Shaping a nanobody against the Lon protease N-terminal domain

A lone tyrosine was the only aromatic residue in a mostly helical site on the N-terminal domain of Lon protease from Desulforamulus reducens. Around it lay small or nonpolar side chains, flanked by charged ones. The binder was a nanobody of 122 residues. Every structure and outcome described here was computed, and none was tested in the laboratory.

Target sequence: LPLLPLRGILVFPYMVIHLDVGREKSIQAIEEAMVQDRMIFLATQREAQTDEPTVDDIYNIGTVAEVKQLLKLPGGTIRVLVEGIARAKIEKYEHQDPYFRVEVQQYSEEFEKGAEVEALMRSLVYQFEQYVKLSKRIPPETVVSVVNLEEPGRLADIIASHLALKIEDKQNVLESVEIVDRLEKLCGIVAKEL

Starting nanobody: QVQLQESGGGLVQAGGSLRLSCAASGTISDAFFVGWYRQAPGKERELVASIFTDGRTFYADSVKGRFTISRDNAKNTVYLQMNSLKPEDTAVYYCAVHFLSSDSYRDVLRYWGQGTQVTVSS

Computed backbone of the complex, before any changes:
């Protein structure tokens, strides 16, 4: 997959977001994705200010995403609409020039919904509802979009995308590949914010 | 570090009741998750009941209507009231508390008791 290193932003699965892309390597990665299947790998840089990241400057776990729309802007930048699909780990850099290209392994979302998962999901939704009431940034209708979600991974990732966390803490949630661990971590995070 | 000690287990006839207690060596008021688990011989440990910081409770389907979890933060104690006991409830019961590290959102600290045996005779 073509790789787009992200500066100061992290994209979870199910997240739909616009990105403004100006670096030549990143533009080439997106153009390559558009020629093939519109699939791209999004991985956050360890430091937002790094203009020319190396392999060591990029987190190994990121999100497989689809480029939904592309708009060329005046001045050579592009605006893309991306949708996160699944978390994955970089196994290998195929090349680093003229753009980053990687082989990735997606994590399985298989789970058995037991009492512990159900307990954590219900608690997380309730705590998120309280969090939204205290936060003026999040529209109240956002709670409606999560209240009926039956899929624990989707619930976790959608809620995580709305939290005001440092990038390192968002990355830590993204790296929590086991559903129970991810839900538990989010319950703790939201409880501490209240 | 928090140490947990369960008590109140024992032998009881089917239909009977027991109250389990879990005394903590330190404050549990900041624990975002408090739960009772059980493990029968040859089976995996399973969640039985949980209570969160806001007092909301959750129960496994197998114990709904029969078991009640509660916590007393002033006494640093967690309780499980078990009524209408069945032979299938026979297991070692463990209490657990989970905290988020005070310095970071990255570490969940999980503390377990040593367990107390509950045996329900037919």
């Amino acid at each position: 997959l073509p790789l787009l290193p992200l500066r100061g932003i992290l994209v979870f699965p199910y997240m739909v977001i616009h990105l403004d892309v100006g670096r030549e390597k990143s533009i080439q990665a997106i153009e390559e994705a558009m020629v093939q299947d519109r699939m791209i790998f999004l991985a956050t840089q360890r430091e937002a200010q790094t203009d020319e990241p190396t392999v060591d400057d990029i987190y190994n776990i990121g999100t497989v995403a689809e480029v939904k729309q592309l708009l060329k802007l005046p001045g050579g930048t592009i605006r893309v609409l991306v949708e996160g699909i699944a978390r994955a780990k970089i196994e290998k850099y195929e090349h680093q020039d003229p753009y980053f290209r990687v082989e990735v392994q997606q994590y399985s979302e298989e789970f058995e919904k037991g009492a512990e998962v159900e307990a954590l999901m219900r608690s997380l939704v309730y705590q998120f509802e309280q969090y939204v009431k205290l936060s003026k940034r999040i529209p109240p209708e956002t709670v409606v979009s999560v209240v009926n979600l039956e899929e624990p991974g989707r619930l976790a990732d959608i809620i995580a995308s709305h939290l005001a966390l440092k990038i390192e803490d968002k990355q830590n949630v993204l790296e929590s590949v086991e559903i129970v661990d991810r839900l538990e971590k989010l319950c703790g995070i939201v409880a501490k914010e209240l | 570090q928090v140490q947990l000690q369960e008590s109140g287990g024992g032998l009881v006839q089917a239909g009977g009741s027991l109250r389990l207690s879990c005394a903590a060596s330190g404050t549990i008021s900041d624990a975002f998750f408090v739960g009772w688990y059980r493990q029968a011989p040859g089976k995996e440990r399973e969640l039985v009941a949980s209570i969160f910081t806001d007092g909301r409770t959750f129960y496994a389907d197998s114990v709904k209507g029969r078991f009640t979890i509660s916590r007393d933060n002033a006494k640093n104690t967690v309780y499980l009231q078990m009524n209408s006991l069945k032979p299938e409830d026979t297991a070692v019961y463990y209490c657990a508390v989970h905290f988020l590290s005070s310095d970071s959102y990255r570490d969940v600290l999980r503390y377990w008791g040593q367990g107390t045996q509950v045996t329900v005779s037919s």

Numbering runs sequentially along each chain, without an antibody scheme, and all changes were made in the nanobody. At the start, its CDR2 residues F52 and F58 covered the target helix bearing A119, R122 and S123, while D54 and R56 lay against the target tyrosine, Y126. F32 in CDR1 and L100 in CDR3 met a second target helix around G188, and CDR3 arginines paired with nearby acids. This design was the first lead.

The first mutant, G55→V/H98→R/R106→S, decreased predicted affinity. V55 reached the target's Y126, and R98 replaced a hydrogen bond to the target's E184 with salt bridges to E116 and E184. However, S106 gave up the arginine's salt bridge to D169, and the binder's F33 and D54 lost touch with L120 and Y126 respectively. The losses may have outweighed the gains, and the starting design remained the current lead.

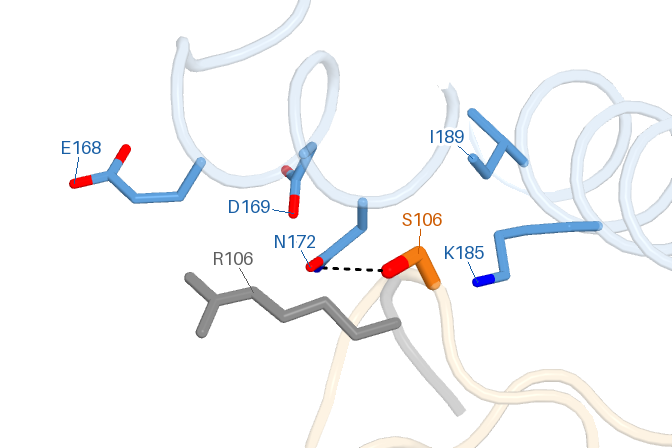
R106→S beside target residues D169 and N172, with the old side chain gray, the new one orange and the target's residues blue. Throughout, dashed lines are the polar contacts of just the one model drawn; the description keeps to bonds found in a majority of the models.

With F52→Y/F58→L/S102→K, the modelled interface deteriorated sharply, and no reliable binding arrangement emerged. F52 had rested on the target's A119 and S123, and F58 on A119 and R122. An added hydroxyl and a lost ring could each have spoiled that fit. The new lysine also brought positive charge to a position whose backbone had bonded to the target's K192.

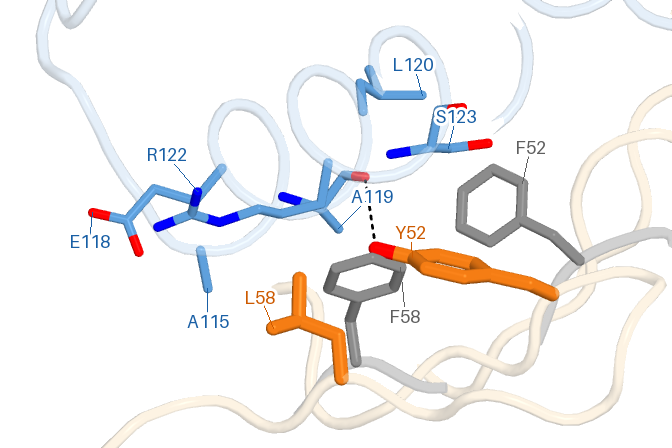
F58→L and F52→Y near target residues A119, R122 and S123.

F52→R/D54→I/V108→Y greatly decreased predicted affinity. The nanobody could not be placed with confidence, so explanations rest on the old contacts. Arginine put a charge where F52 had covered the target's A119, isoleucine altered a contact with Y126, and tyrosine may have been too bulky for the place V108 held against E184 and K185.

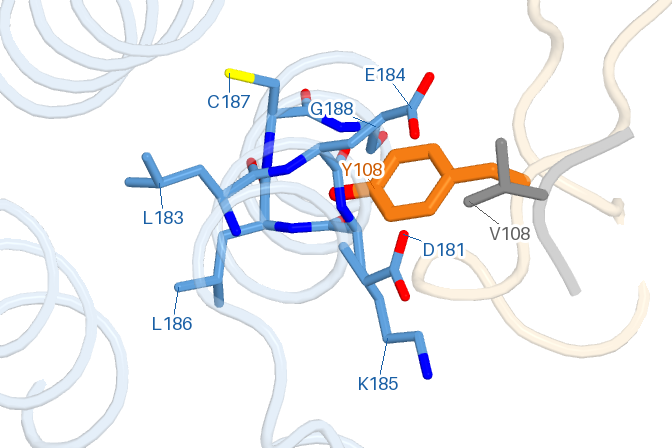
V108→Y, overlaid on the earlier pose, near target residues E184 and K185.

Predicted affinity also fell steeply for F52→V/T53→S/D54→N, whose position on the target was uncertain. T53 had only grazed the target, and asparagine preserved the shape of D54 beside the target's Y126. Shrinking F52 seems the likeliest cause, since valine offers far less surface, though that change was not tested alone.

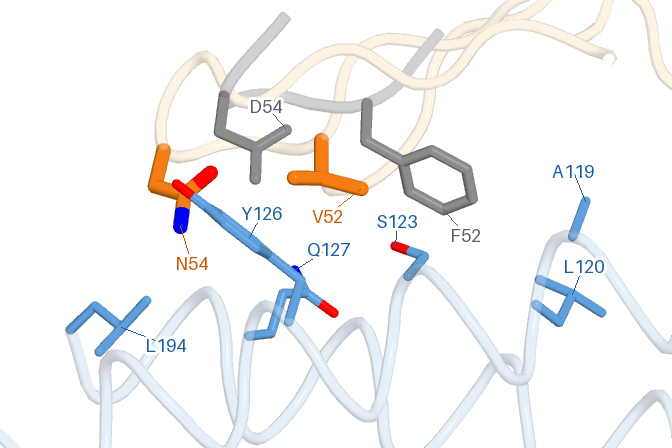
F52→V and D54→N near target residues A119, S123 and Y126.

R56→F/S102→W/R110→Y brought a severe deterioration of the modelled interface and left the docking unresolved. Large rings replaced R56, beside the target's Y126, and S102, beside K192. Tyrosine could not reproduce the salt bridges from R110 to the target's D181 and E184, so both crowding and lost charge pairing were plausible.

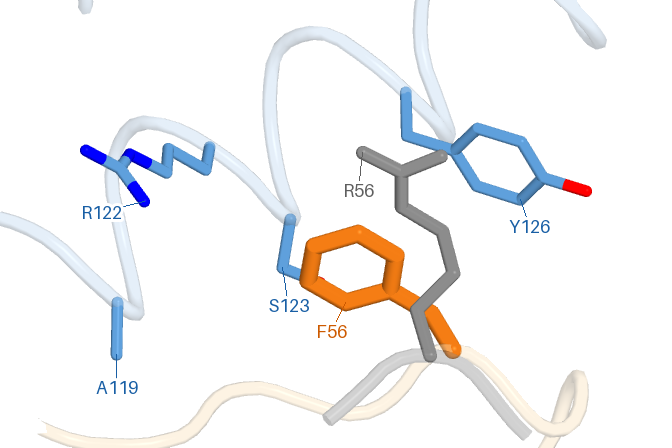
R56→F near target residues R122, S123 and Y126.

For F32→Y/F58→G/R106→L, predicted affinity decreased heavily, again without a dependable placement. Glycine removed the ring that had covered the target's A119 and R122, and leucine could not pair with D169. Tyrosine added a hydroxyl where F32 had lain close against E184, C187 and G188.

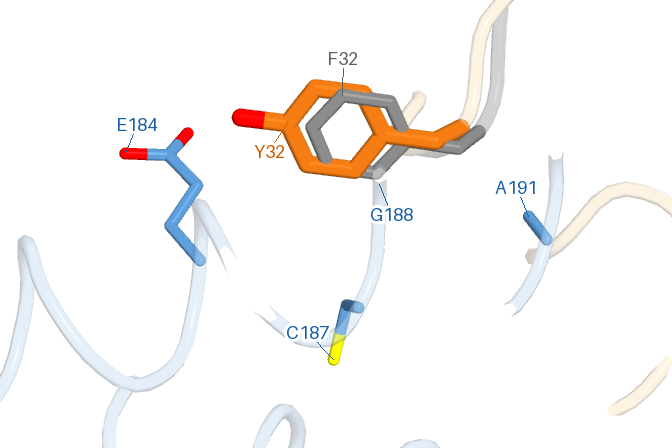
F32→Y, overlaid on the earlier pose, near target residues E184, C187 and G188.

G55→V/R56→L/R106→S improved the modelled interface. V55 and L56 both lay against the target's Y126, and L56 also reached S123. The binder's F52 gained contact with C187, and S106 traded the D169 salt bridge for a backbone hydrogen bond to K185. D54 left Y126, and S101 lost its backbone bond to K192. Nonpolar side chains suit the face of a tyrosine ring, which may explain the gain. The first mutant had shared two of these changes, so the difference lay in adding L56, keeping H98, or both. All three changes were carried into the new lead.

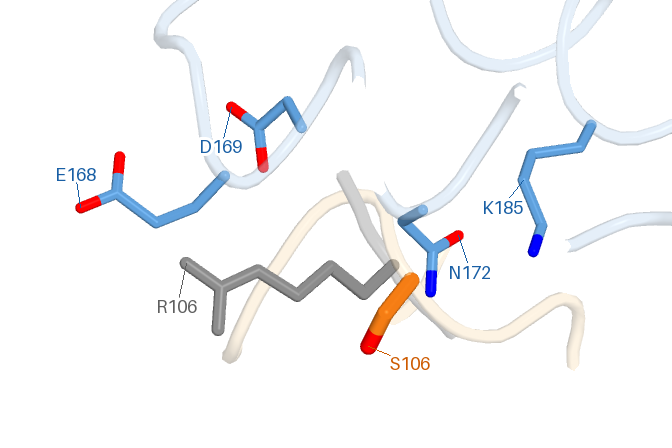
R106→S near target residues D169, N172 and K185.

Built on that lead, L56→G/L100→M/S101→D caused a large decrease in predicted affinity. G56 had no side chain to cover the target's S123 and Y126. M100 stayed on K192 but exchanged I189 for K185 and G188, while D101 only brushed K192 despite its opposite charge. The binder's L47 also slipped off A115. Lost nonpolar contact was a reasonable explanation.

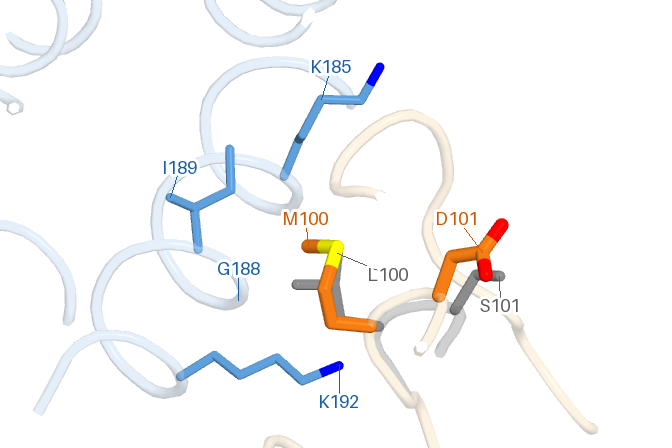
L100→M and S101→D near target residues K185, G188, I189 and K192.

The modelled interface deteriorated badly with L100→G/S101→R/R110→N, which yielded no trustworthy complex. Glycine stripped away the leucine that had rested on the target's I189 and K192. Arginine added positive charge near that lysine, and asparagine removed the charge R110 had offered to the target's acids.

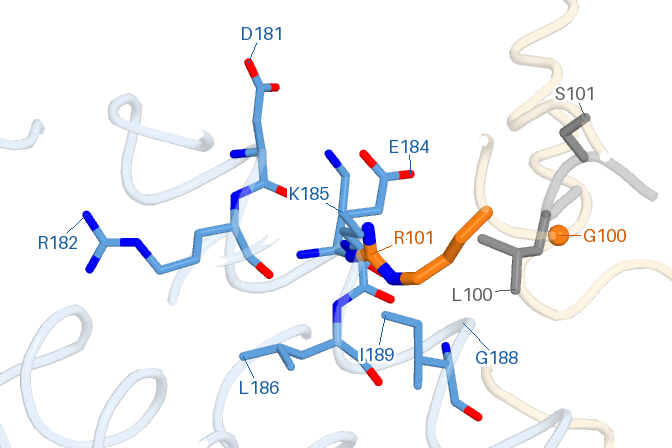
S101→R and L100→G, overlaid on the earlier pose, near target residues K185, G188 and I189.

H98→R/S101→T/S104→R increased predicted affinity. R98 formed salt bridges with the target's E116 and E184, spanning two helices where histidine had reached only E184. T101 made no lasting contact, and R104 merely skimmed K166 and E168. Elsewhere in the binder, F52 gained Y126 and A191, S102 hydrogen-bonded to K192, and F32 lost E184. The long, positive arginine looked well suited to the two acids, but it had made the same bridges in the first mutant, so its value probably depended on the accompanying changes. This mutant became the current lead, with all three changes retained.

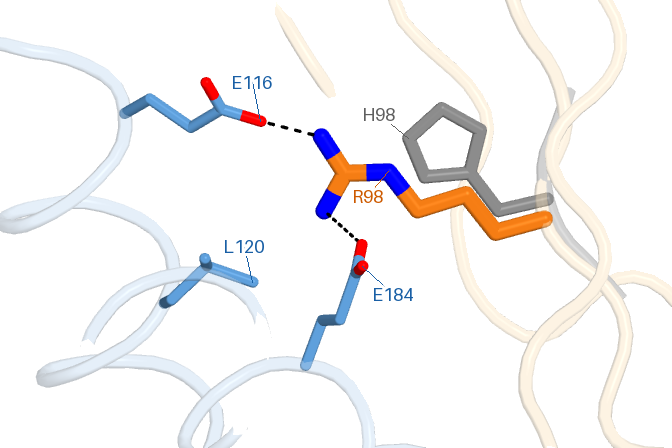
H98→R among target residues E116, L120 and E184.

F32→H/F52→R/F58→I lowered predicted affinity drastically, and the nanobody found no convincing seat. In the current lead, F32 covered the target's C187 and G188, F52 stretched from S123 and Y126 to C187 and A191, and F58 lay along A115, E118, A119 and R122. Polar or smaller replacements presumably matched these surfaces less well than flat, nonpolar rings.

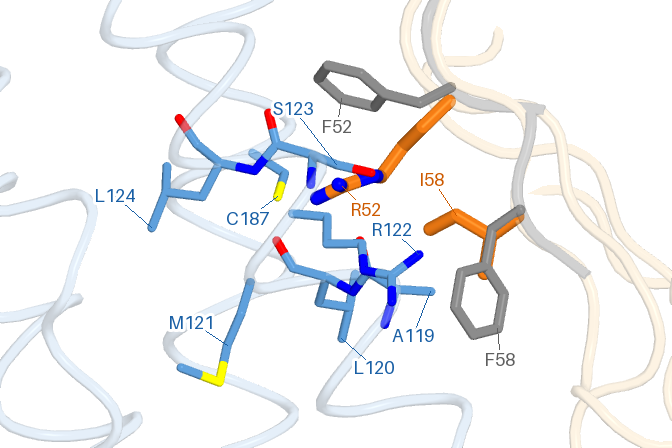
F52→R and F58→I, overlaid on the earlier pose, near target residues A119, R122, S123 and C187.

Under S50→D/F58→H/S106→K, the modelled interface deteriorated greatly. In the current lead, S106 hydrogen-bonded to the target's D169 and touched I189, and K106 added a salt bridge to D169. Yet H58 kept only A119 from the phenylalanine's broad footprint, D50 made no stable contact, and the binder's F33, L47 and F52 lost L120, A115 and Y126 respectively. A new charge pair apparently could not repay such widespread loosening.

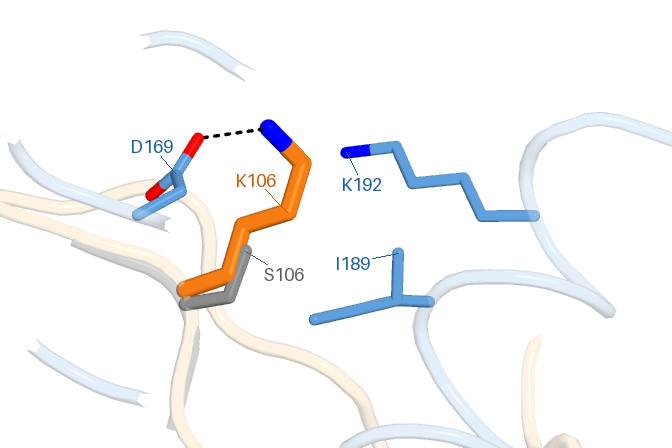
S106→K near target residues D169, I189 and K192.

L56→F/R98→P/Y105→M produced a steep drop in predicted affinity and no credible docking. Proline could not bridge the target's E116 and E184, and may have distorted CDR3. Methionine removed the ring lying against E168 and N172, while phenylalanine may have fitted S123 and Y126 less neatly than leucine.

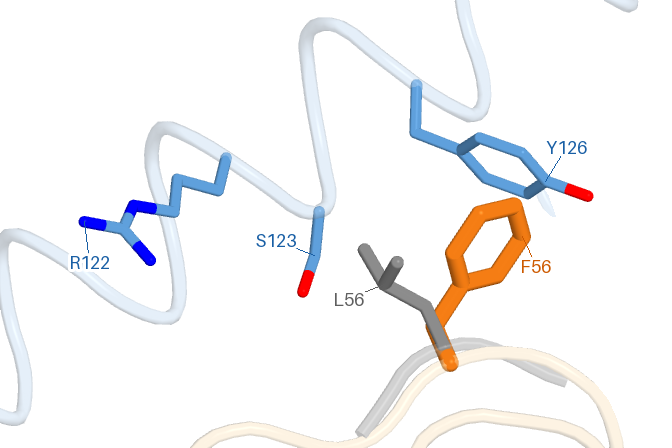
L56→F, overlaid on the earlier pose, near target residues R122, S123 and Y126.

Predicted affinity decreased markedly with L100→G/S102→V/D107→L, and the binding arrangement was again uncertain. Glycine left nothing to cover the target's G188, I189 and K192, and valine lacked the hydroxyl that S102 could offer to K192. D107 had been only faintly in touch with K185, so its contacts explained little.

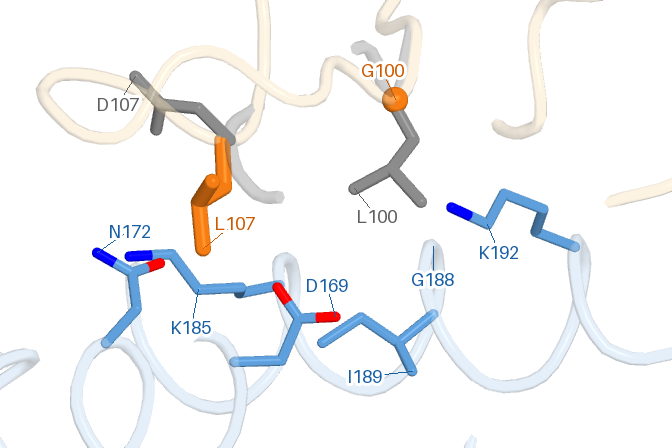
L100→G and D107→L, overlaid on the earlier pose, near target residues K185, G188, I189 and K192.

F58→R/Y105→R/D107→S made the modelled interface deteriorate severely. The nanobody moved to another surface, where R58 paired with the target's E31, R105 hovered near the target's R38 and K68, and S107 held nothing. At the original site, R58 would have faced the like charge of R122, which may have encouraged the move.

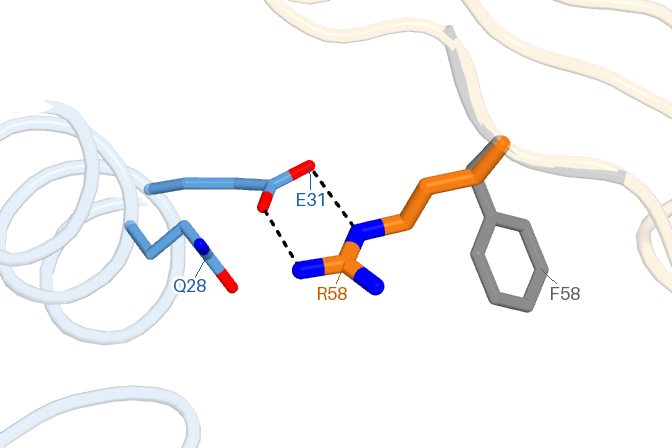
F58→R near target residues Q28 and E31, with the old binder overlaid on the new pose.

With F32→S/F52→T/R98→Y came a large decrease in predicted affinity, and no placement could be trusted. Small polar side chains replaced the rings that had covered the target's C187 and its neighbours, while neutral tyrosine gave up the salt bridges to E116 and E184. Any of these losses could have contributed.

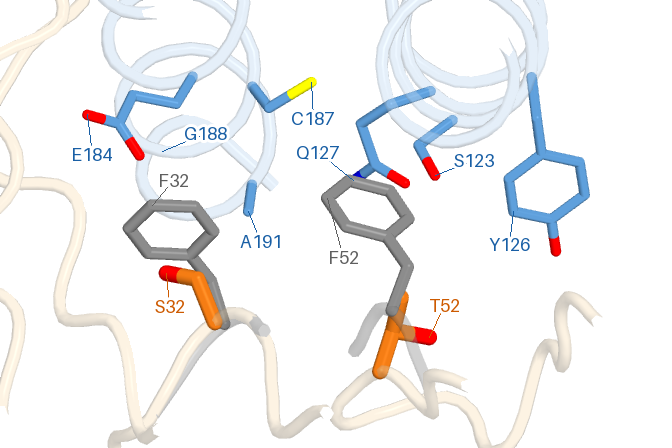
F52→T and F32→S, overlaid on the earlier pose, near target residues S123, Y126, C187 and G188.

For T53→S/L56→D/D107→R, the modelled interface deteriorated substantially. S53 hydrogen-bonded to the target's Q127 and D56 to S123, but D56 abandoned Y126, and R107 found no steady partner. The binder's F52 lost Y126 and Q127 and shifted onto L120, which F33 no longer touched. The new hydrogen bonds seemingly did not compensate for uncovering the tyrosine.

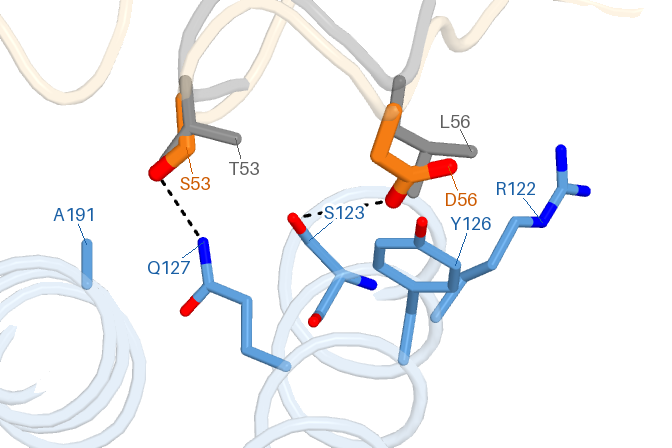
L56→D and T53→S near target residues S123, Y126 and Q127.

The best design overall carried G55→V/R56→L/H98→R/S101→T/S104→R/R106→S. Its predicted affinity was far higher than that of the starting nanobody, although its interface was modelled with only moderate confidence.

Final nanobody: QVQLQESGGGLVQAGGSLRLSCAASGTISDAFFVGWYRQAPGKERELVASIFTDVLTFYADSVKGRFTISRDNAKNTVYLQMNSLKPEDTAVYYCAVRFLTSDRYSDVLRYWGQGTQVTVSS

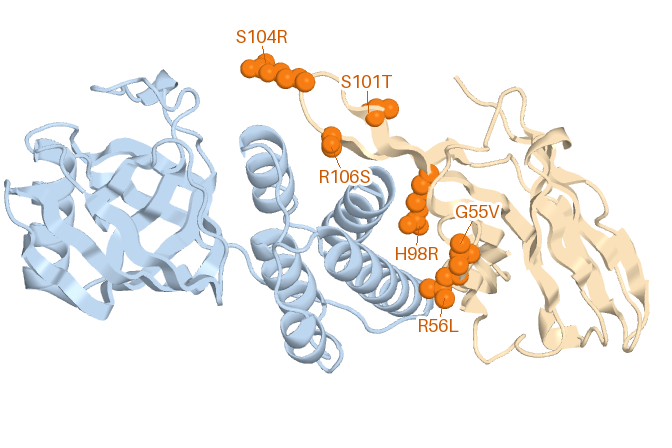
The whole final complex, with the target pale blue, the binder pale orange and the side chains that differ from the start shown as orange spheres.

Because changes always came in groups, the preferences at single positions remain inferences. The predictions favor nonpolar cover for the target's Y126, supplied by V55, L56 and F52. They favor phenylalanine at binder positions 32, 52 and 58, over the small target residues G188, S123 and A119, and leucine at 100 against I189 and K192. Every mutant that replaced one of those four had much lower predicted affinity. The binder's unchanged F33, Y37 and L47 supported this core at L120, E116 and A115.

Around the core, the predictions favor arginines at binder positions 98 and 110 facing the target's E116 and E184, and are compatible with serines at 102 and 106 bonding to K192 and D169. They argue against shrinking or charging the central nonpolar side chains, against glycine, aspartate or phenylalanine at 56, and against gaining a hydrogen bond or salt bridge at the cost of close nonpolar contact.